A nanobody on the helices of CutA, one swap at a time

The surface covered here is a patch of two helices and nearby loops, where small greasy side chains sit among charged and polar ones. It belongs to CutA, the divalent-cation tolerance protein, from Campylobacterota. The binder is a nanobody, a single antibody domain that reaches its target mostly through three loops, CDR1 to CDR3.

Target sequence: MKVSDYCTITTTTDNQENVELITQTLLQKELAACVQTSSIESSYRWRGKIITSKEIRLDIKTKVSLFDEVKEAIEALHTYDVPEILMIKIDAASHNYLHWIDDETVKPHYTETVTDALLQKL
Starting binder sequence: EVQLVESGGGLVQAGGSLRLSCVASGISIENHVLAWYRQPPGNERDWVATIFRTYTSYADSVKGRFTVSRDNAKNTLYLQMNSLEPEDTATYYCWDLDSKIWGQGTLVTVSS

Computed backbone of the complex, before any changes:
Amino acid sequence: MKVSDYCTITTTTDNQENVELITQTLLQKELAACVQTSSIESSYRWRGKIITSKEIRLDIKTKVSLFDEVKEAIEALHTYDVPEILMIKIDAASHNYLHWIDDETVKPHYTETVTDALLQKL
Amino acid sequence: EVQLVESGGGLVQAGGSLRLSCVASGISIENHVLAWYRQPPGNERDWVATIFRTYTSYADSVKGRFTVSRDNAKNTLYLQMNSLEPEDTATYYCWDLDSKIWGQGTLVTVSS
């Protein structure tokens, strides 16, 4: 397992229904191990003026290999025409956390749910 | 052999209601992400609504007027359209994210 195989994907939306739709889809399809949300204010230029709006940021913990599937799901689920979909690879993390990301995302399932290391079932 | 077949389109007066159906065959849609899109005459296809299980999301232009739903036993996706306006005139398509399949479309015409 390499730390660079794991990432956080970020997206933002402006309503709770969209948060719930995205969160439930990604988790139930095992495309993400975790979806964390935070209330944010976004400031940006729009039609020559700087505006500020309230949004909800989603931080999605998953594997780099799942980025394309996560991106396609977000594009289909998102209410914005051009949603933020950014991948940030992880430079360092505890390996138990990375192991948990593996366990909670789409892959060949090890029988009996190895409680420690996945490889002793091989 | 996977197919999505829309039905229920037709001519309706402004302020009226219509219910569209999308029957899937060759697949079970139970755990699929399903959506409705529409293509107004001479325009690009626009997103209308999406459903996954009980979770839904709607385009701003249809919120409060349209309701997406599903009946897993009938393998069918629905779009209930209320308070129809002439700008809702379009060919309506169902789409399944998981299978990447589109239906053939059903025409809705809203007269003033």

Residues are numbered sequentially along each chain shown, not by an antibody scheme. All structures here are computed, and every shift in binding is a prediction, not a measurement.

On the target, L21, A73, A76 and L77 offer greasy contact, while K29 and E72 carry opposite charges. In the starting model, binder residues F52 and Y55 in CDR2 lie against the helix holding L21, Q24 and Q28. W95 and L97 in CDR3 meet A76, and D98 and K100 form salt bridges with K29 and E72. Each variant below changes one binder residue in the working design, the best one so far.

1. Q: In CDR3, the binder's D98 forms a salt bridge with the target's K29. Could D98L weaken the interaction with the target?
A: Yes, the prediction is much weaker binding, so D98 stays. The model finds no trustworthy placement for the variant. Leucine has no charge to offer K29, which probably matters here.

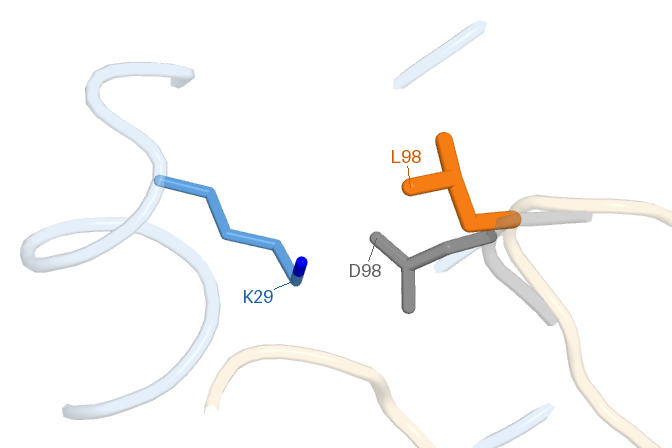
Close-up of D98L laid onto the earlier design's pose, with the old side chain gray, the new one orange and the target's K29 blue. Only one of the repeated predictions is pictured each time, with dashes for its possible hydrogen bonds; a bond that most other predictions lack is treated as absent in the text.

2. Q: N31, in CDR1, makes a hydrogen bond to the target's K29 through its own backbone. Indicate whether N31F raises, lowers or preserves binding to the target.
A: It is predicted to raise it, and F31 joins the working design. The backbone hydrogen bond to K29 remains and no new contact is listed, so the contacts do not explain the gain.

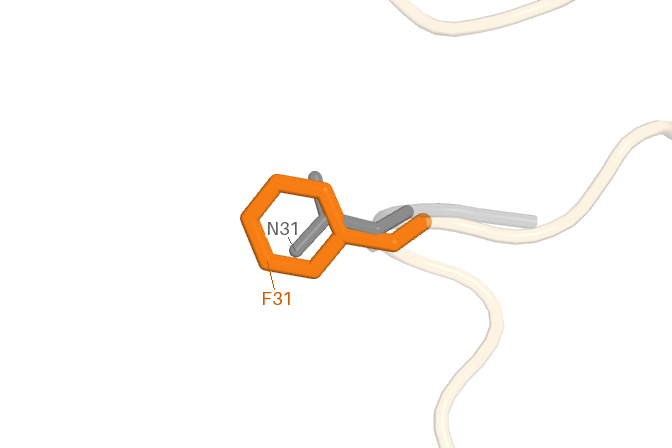
Close-up of N31F, with no target residue near enough to be drawn.

3. Q: F52, in CDR2, lies against Q24, T25, Q28 and K29 of the target. Would you be so kind as to tell me whether the F52I variant binds more tightly or more loosely than the working design?
A: Far more loosely, according to the prediction, so F52 is kept. I52 has no dependable modelled position. Isoleucine is still greasy but smaller and without a ring, so it may cover this stretch of helix less well.

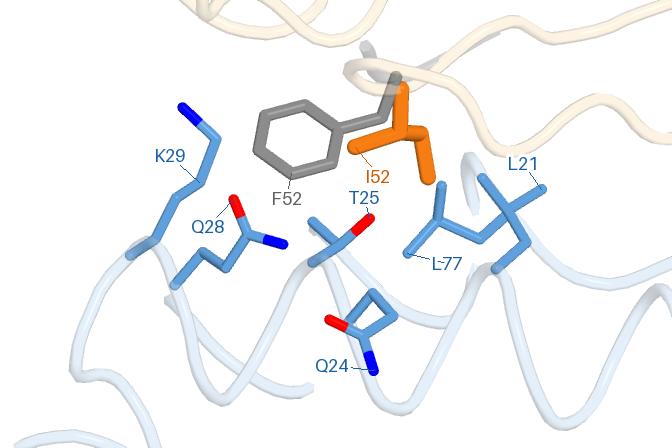
Close-up of F52I laid onto the earlier design's pose, with the target's L21, Q24, T25, Q28, K29 and L77.

4. Q: Y55, also in CDR2, rests on the target's L21 and Q24. Could Y55N weaken the interaction with the target?
A: Yes, the expected loss is large, and Y55 remains. No reliable pose emerges for the variant. Asparagine is small and polar, and likely a poor replacement for an aromatic ring beside L21.

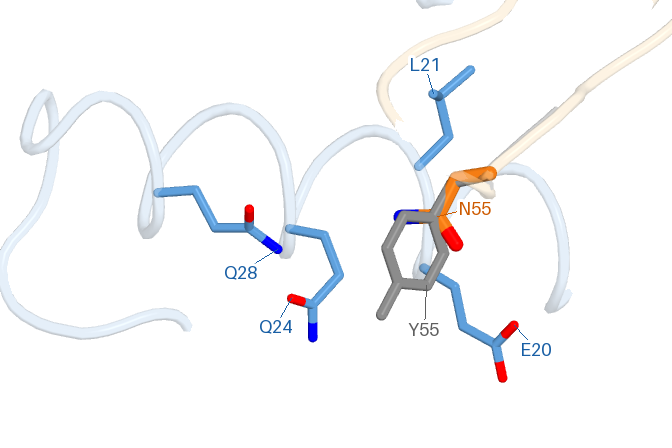
Close-up of Y55N laid onto the earlier design's pose, with the target's E20, L21, Q24 and Q28.

5. Q: The same Y55, still touching L21 and Q24, can take a long, positively charged side chain instead. Indicate whether Y55K raises, lowers or preserves binding to the target.
A: It is predicted to lower it sharply, so the tyrosine stays. Again the model cannot place the variant with confidence. Lysine has length but no ring, and its charge is probably a poor match for L21.

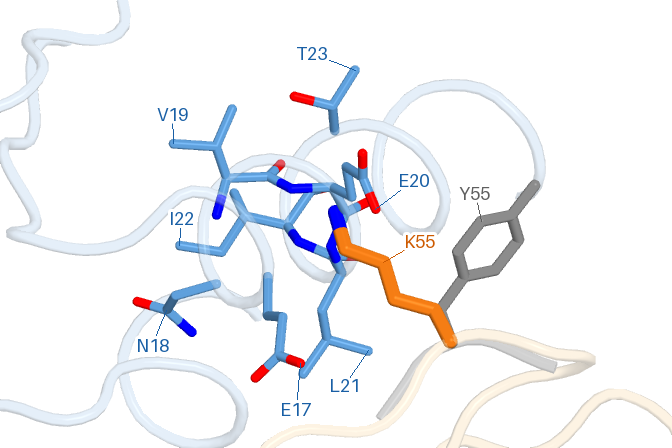
Close-up of Y55K laid onto the earlier design's pose, with the target's E17, N18, V19, E20, L21, I22 and T23.

6. Q: S57, near the end of CDR2, only grazes the target's N18, L21 and T79. Would you be so kind as to say whether the S57Q variant binds more tightly or more loosely than the working design?
A: More tightly, by the model's prediction, and Q57 is carried forward. The new side chain hydrogen-bonds to N15 and lies against N18 and T79. Glutamine is longer than serine and still polar, which likely lets it reach these neighbors.

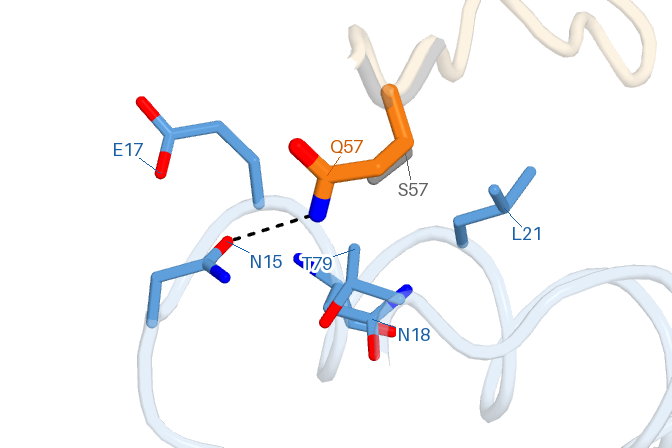
Close-up of S57Q with the target's N15, E17, N18, L21 and T79.

7. Q: L97, in CDR3, sits against the target's E72 and A76. Could L97K weaken the interaction with the target?
A: Yes, binding is predicted to be much weaker, and L97 holds its place. The variant has no credible modelled pose. A positive charge might seem welcome near E72, but losing greasy contact with A76 probably costs more.

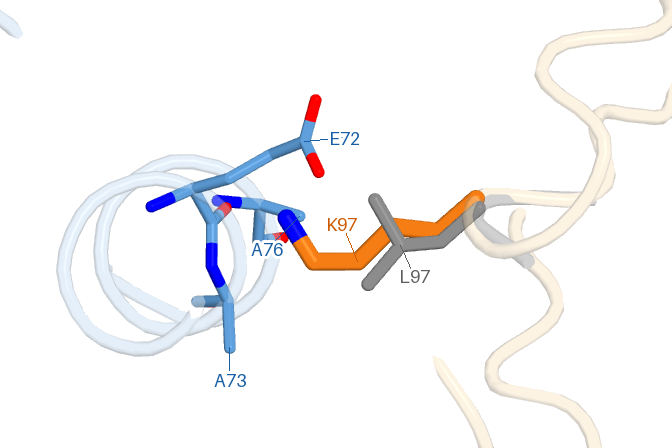
Close-up of L97K laid onto the earlier design's pose, with the target's E72, A73 and A76.

8. Q: Y55 now touches E20 as well as L21 and Q24 on the target. Indicate whether Y55R raises, lowers or preserves binding to the target.
A: It is predicted to lower it by a wide margin, so Y55 is retained. The arginine variant gets no firm placement. As with lysine, a long charged chain does not seem to replace the aromatic ring, even with the acidic E20 nearby.

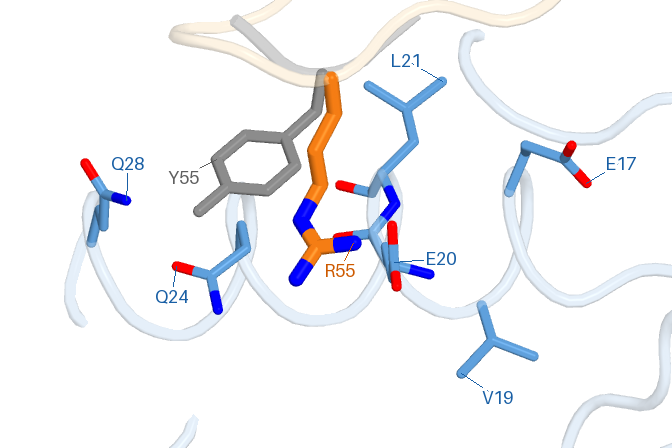
Close-up of Y55R laid onto the earlier design's pose, with the target's E17, V19, E20, L21, Q24 and Q28.

9. Q: H32, in CDR1, makes only slight contact with the target's K29. Would you be so kind as to tell me whether the H32F variant binds more tightly or more loosely than the working design?
A: Much more loosely, the model predicts, and H32 stays. F32 has no confident position. So slight a contact does not account for so large a drop, and the cause stays open.

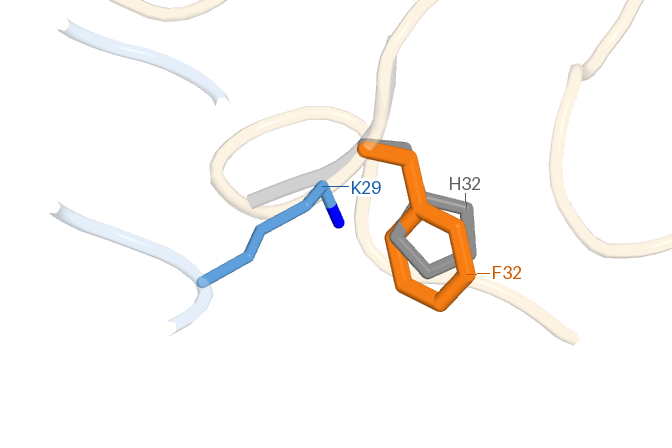
Close-up of H32F laid onto the earlier design's pose, with the target's K29.

10. Q: T50, at the start of CDR2, lies against the target's L21. Could T50I weaken the interaction with the target?
A: Yes, the predicted weakening is large, so T50 is kept. The model offers no pose to rely on. Isoleucine is bulkier and lacks threonine's hydroxyl, and either difference could matter; the contacts do not say which.

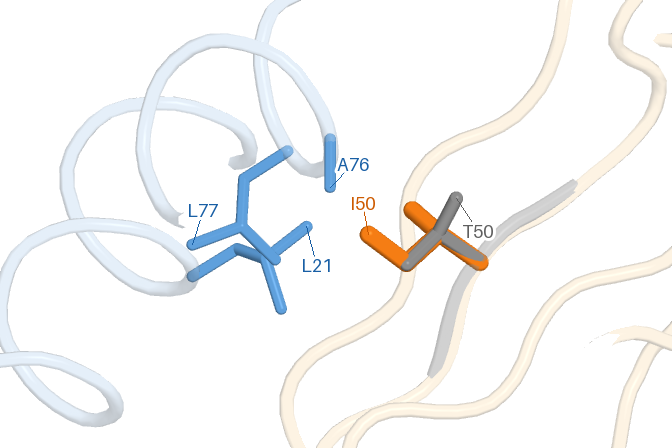
Close-up of T50I laid onto the earlier design's pose, with the target's L21, A76 and L77.

11. Q: F31 now lies against the target's Q28 and K29, besides its backbone hydrogen bond to K29. Indicate whether F31N, a return to the original residue, raises, lowers or preserves binding to the target.
A: It is predicted to preserve it, and F31 stays in the working design. N31 keeps the backbone hydrogen bond, while R53 of the binder gains contact with Q28. That may offset the lost ring, and it leaves the value of phenylalanine here uncertain.

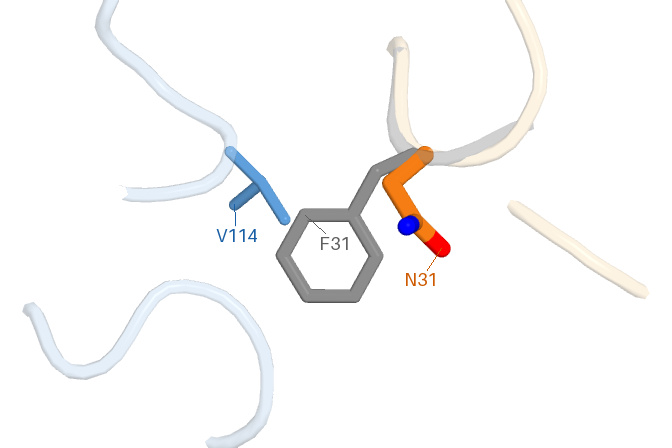
Close-up of F31N, the old binder laid onto the new pose, with the target's V114.

12. Q: Y55 touches E20, L21 and Q24 of the target. Would you be so kind as to say whether the Y55V variant binds more tightly or more loosely than the working design?
A: Far more loosely, by prediction, so Y55 remains. V55 still meets the same three residues, but elsewhere V33 loses L77 and Q57 trades T79 for E17 and a hydrogen bond to N18. Valine is greasy but small and ringless, so greasiness alone is probably not enough.

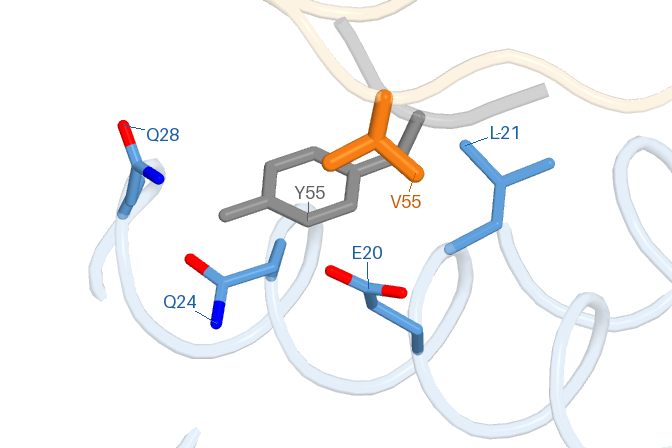
Close-up of Y55V with the target's E20, L21, Q24 and Q28.

13. Q: L97 sits against E72 and A76 on the target. Could L97Y weaken the interaction with the target?
A: Unlikely; it is predicted to strengthen it, and Y97 enters the working design. Y97 touches E72, A73 and A76, and its side chain hydrogen-bonds to the backbone of A73. Tyrosine offers both a broad ring and a polar group, which likely suits this spot.

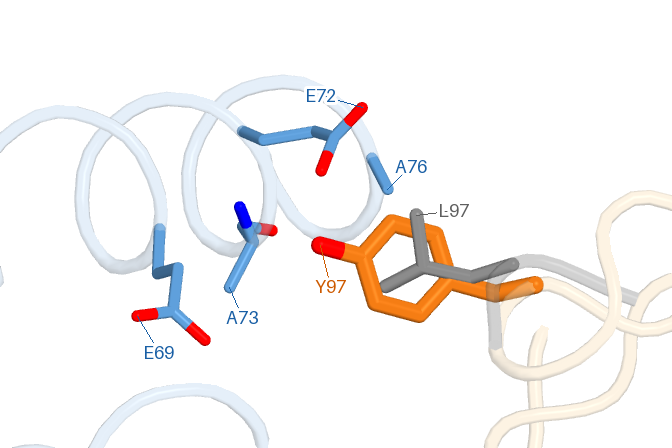
Close-up of L97Y with the target's E69, E72, A73 and A76.

14. Q: H32 still makes only faint contact with the target's K29. Indicate whether H32E raises, lowers or preserves binding to the target.
A: It is predicted to lower it greatly, so H32 stays. E32 cannot be placed with confidence. An acid near a lysine might be expected to help, so charge alone does not explain this result, nor do the contacts.

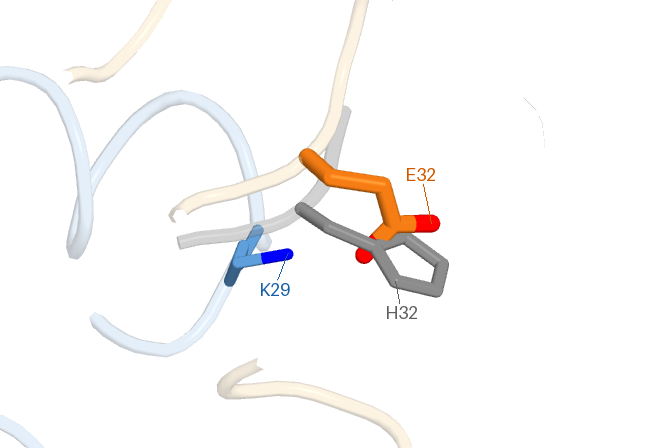
Close-up of H32E with the target's K29.

15. Q: F52 covers Q24, T25 and Q28 of the target. Would you be so kind as to tell me whether the F52N variant binds more tightly or more loosely than the working design?
A: Much more loosely, the prediction says, and F52 is retained. N52 touches L21 and hydrogen-bonds to T25. Around it, K63 gains a salt bridge with E17, but V33 loses L77, Y55 loses L21 and R53 loses its hydrogen bond to Q28. A small polar side chain probably cannot replace the broad greasy ring.

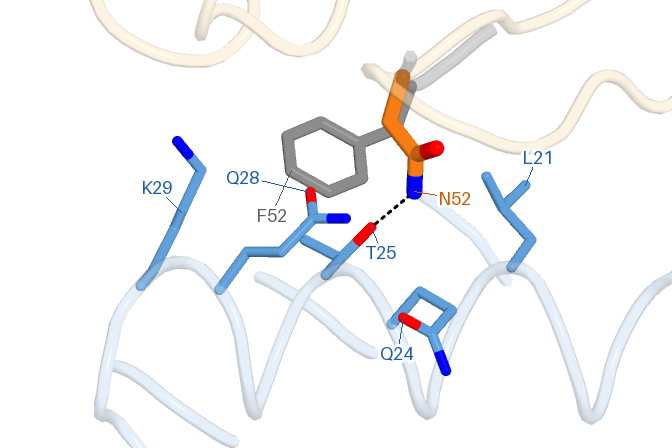
Close-up of F52N with the target's L21, Q24, T25, Q28 and K29.

16. Q: R53, in CDR2, hydrogen-bonds to the target's Q28 and lies against it. Could R53E weaken the interaction with the target?
A: Unlikely; binding is predicted to stay about the same, and R53 is kept. E53 merely skims Q28. Since reversing the charge changes so little, the arginine's contact with this uncharged residue probably contributes modestly.

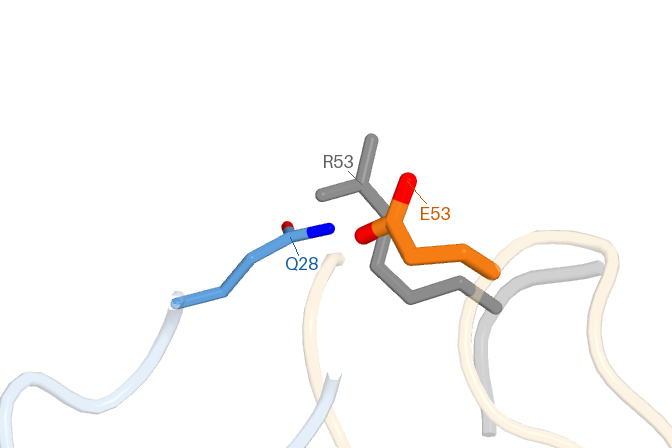
Close-up of R53E with the target's Q28.

17. Q: Y55 rests on E20, L21 and Q24 of the target. Indicate whether Y55S raises, lowers or preserves binding to the target.
A: It is predicted to lower it severely, so Y55 stays. S55 reaches only L21. Q57 picks up E17 and hydrogen bonds to N18, yet these do not make up the loss. Serine is probably too small to cover what tyrosine covers.

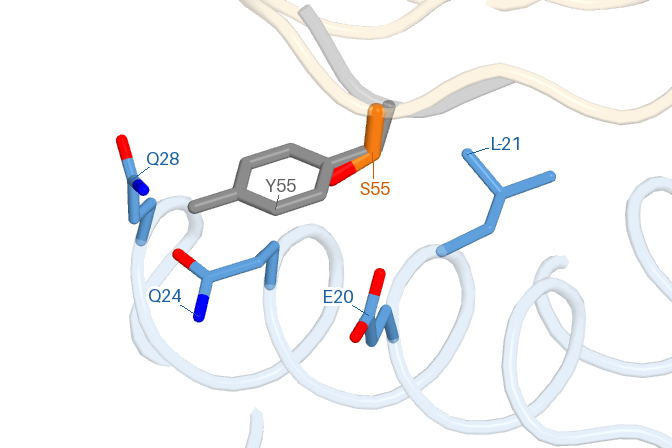
Close-up of Y55S with the target's E20, L21, Q24 and Q28.

18. Q: T56, in CDR2, has marginal contact with the target's E17. Would you be so kind as to say whether the T56S variant binds more tightly or more loosely than the working design?
A: Neither; it is predicted to bind about as well, and T56 stays. S56 has equally marginal contact with E17 and L21. The two side chains are both small and carry a hydroxyl, so little change is unsurprising.

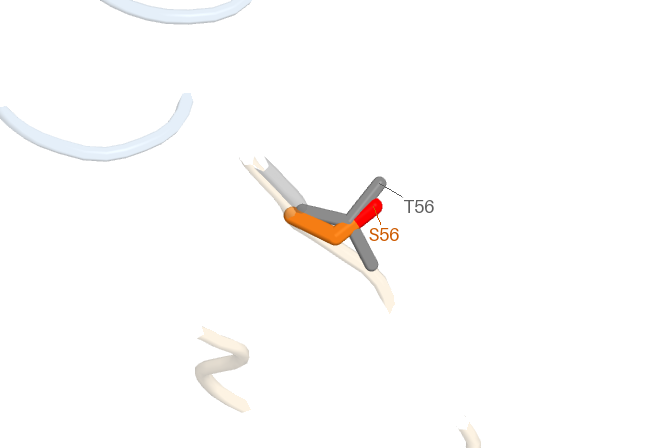
Close-up of T56S, with no target residue near enough to be drawn.

19. Q: K100, in CDR3, forms a salt bridge with the target's E72. Could K100R weaken the interaction with the target?
A: Unlikely; it is predicted to stay similar, and K100 is kept. R100 forms the same salt bridge. Both side chains are long and positive, which likely explains the match.

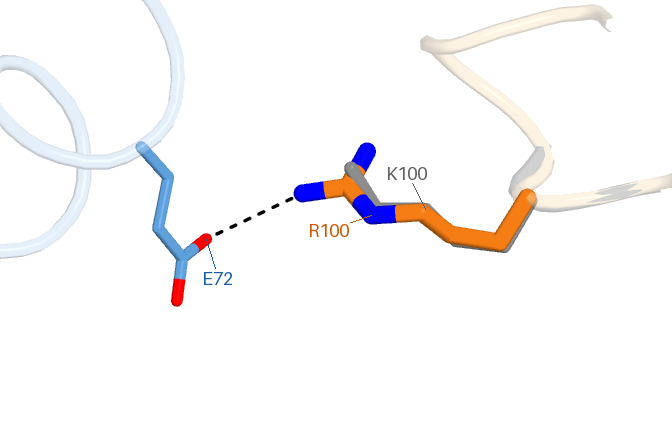
Close-up of K100R with the target's E72.

The overall best design therefore carries three swaps, N31F, S57Q and L97Y, and is predicted to bind far better than the start.

Final binder sequence: EVQLVESGGGLVQAGGSLRLSCVASGISIEFHVLAWYRQPPGNERDWVATIFRTYTQYADSVKGRFTVSRDNAKNTLYLQMNSLEPEDTATYYCWDYDSKIWGQGTLVTVSS

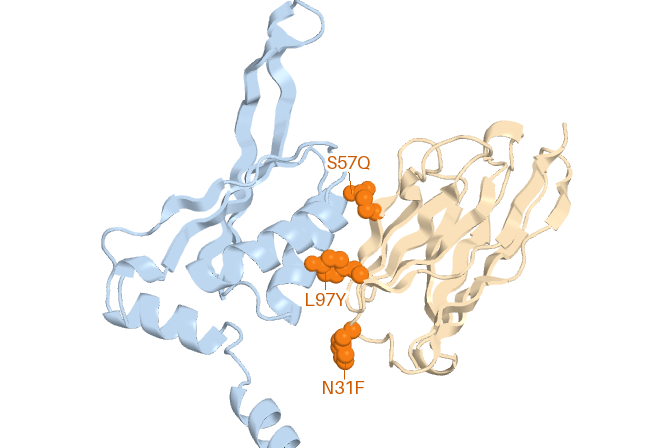
The whole final complex, with the target pale blue, the binder pale orange and the side chains that differ from the start as orange spheres.

What this target wants from a binder

The predictions favor aromatic side chains in the middle of CDR2. Position 55 should stay tyrosine: asparagine, lysine, arginine, valine and serine are all predicted to be far weaker beside E20, L21 and Q24. Position 52 should stay phenylalanine, since neither a smaller greasy residue nor a small polar one holds up against Q24, T25 and Q28.

In CDR3, position 97 favors tyrosine over leucine, facing E72, A73 and A76, and lysine is best avoided. Position 98 favors an acid to pair with K29; leucine there is predicted to be costly. Position 100 accepts lysine or arginine opposite E72, though no uncharged residue is tried.

At the edge of CDR2, position 57 favors glutamine over serine, with N15, N18 and T79 in reach. Threonine at 50 and histidine at 32 are best left alone: isoleucine at the first, and phenylalanine or glutamate at the second, are predicted to do great harm, for reasons the contacts leave unclear.

Other positions are more forgiving. Arginine and glutamate at 53 come out alike, as do threonine and serine at 56. Phenylalanine at 31 helps when first introduced, yet reverting it later changes little, so its benefit remains in doubt.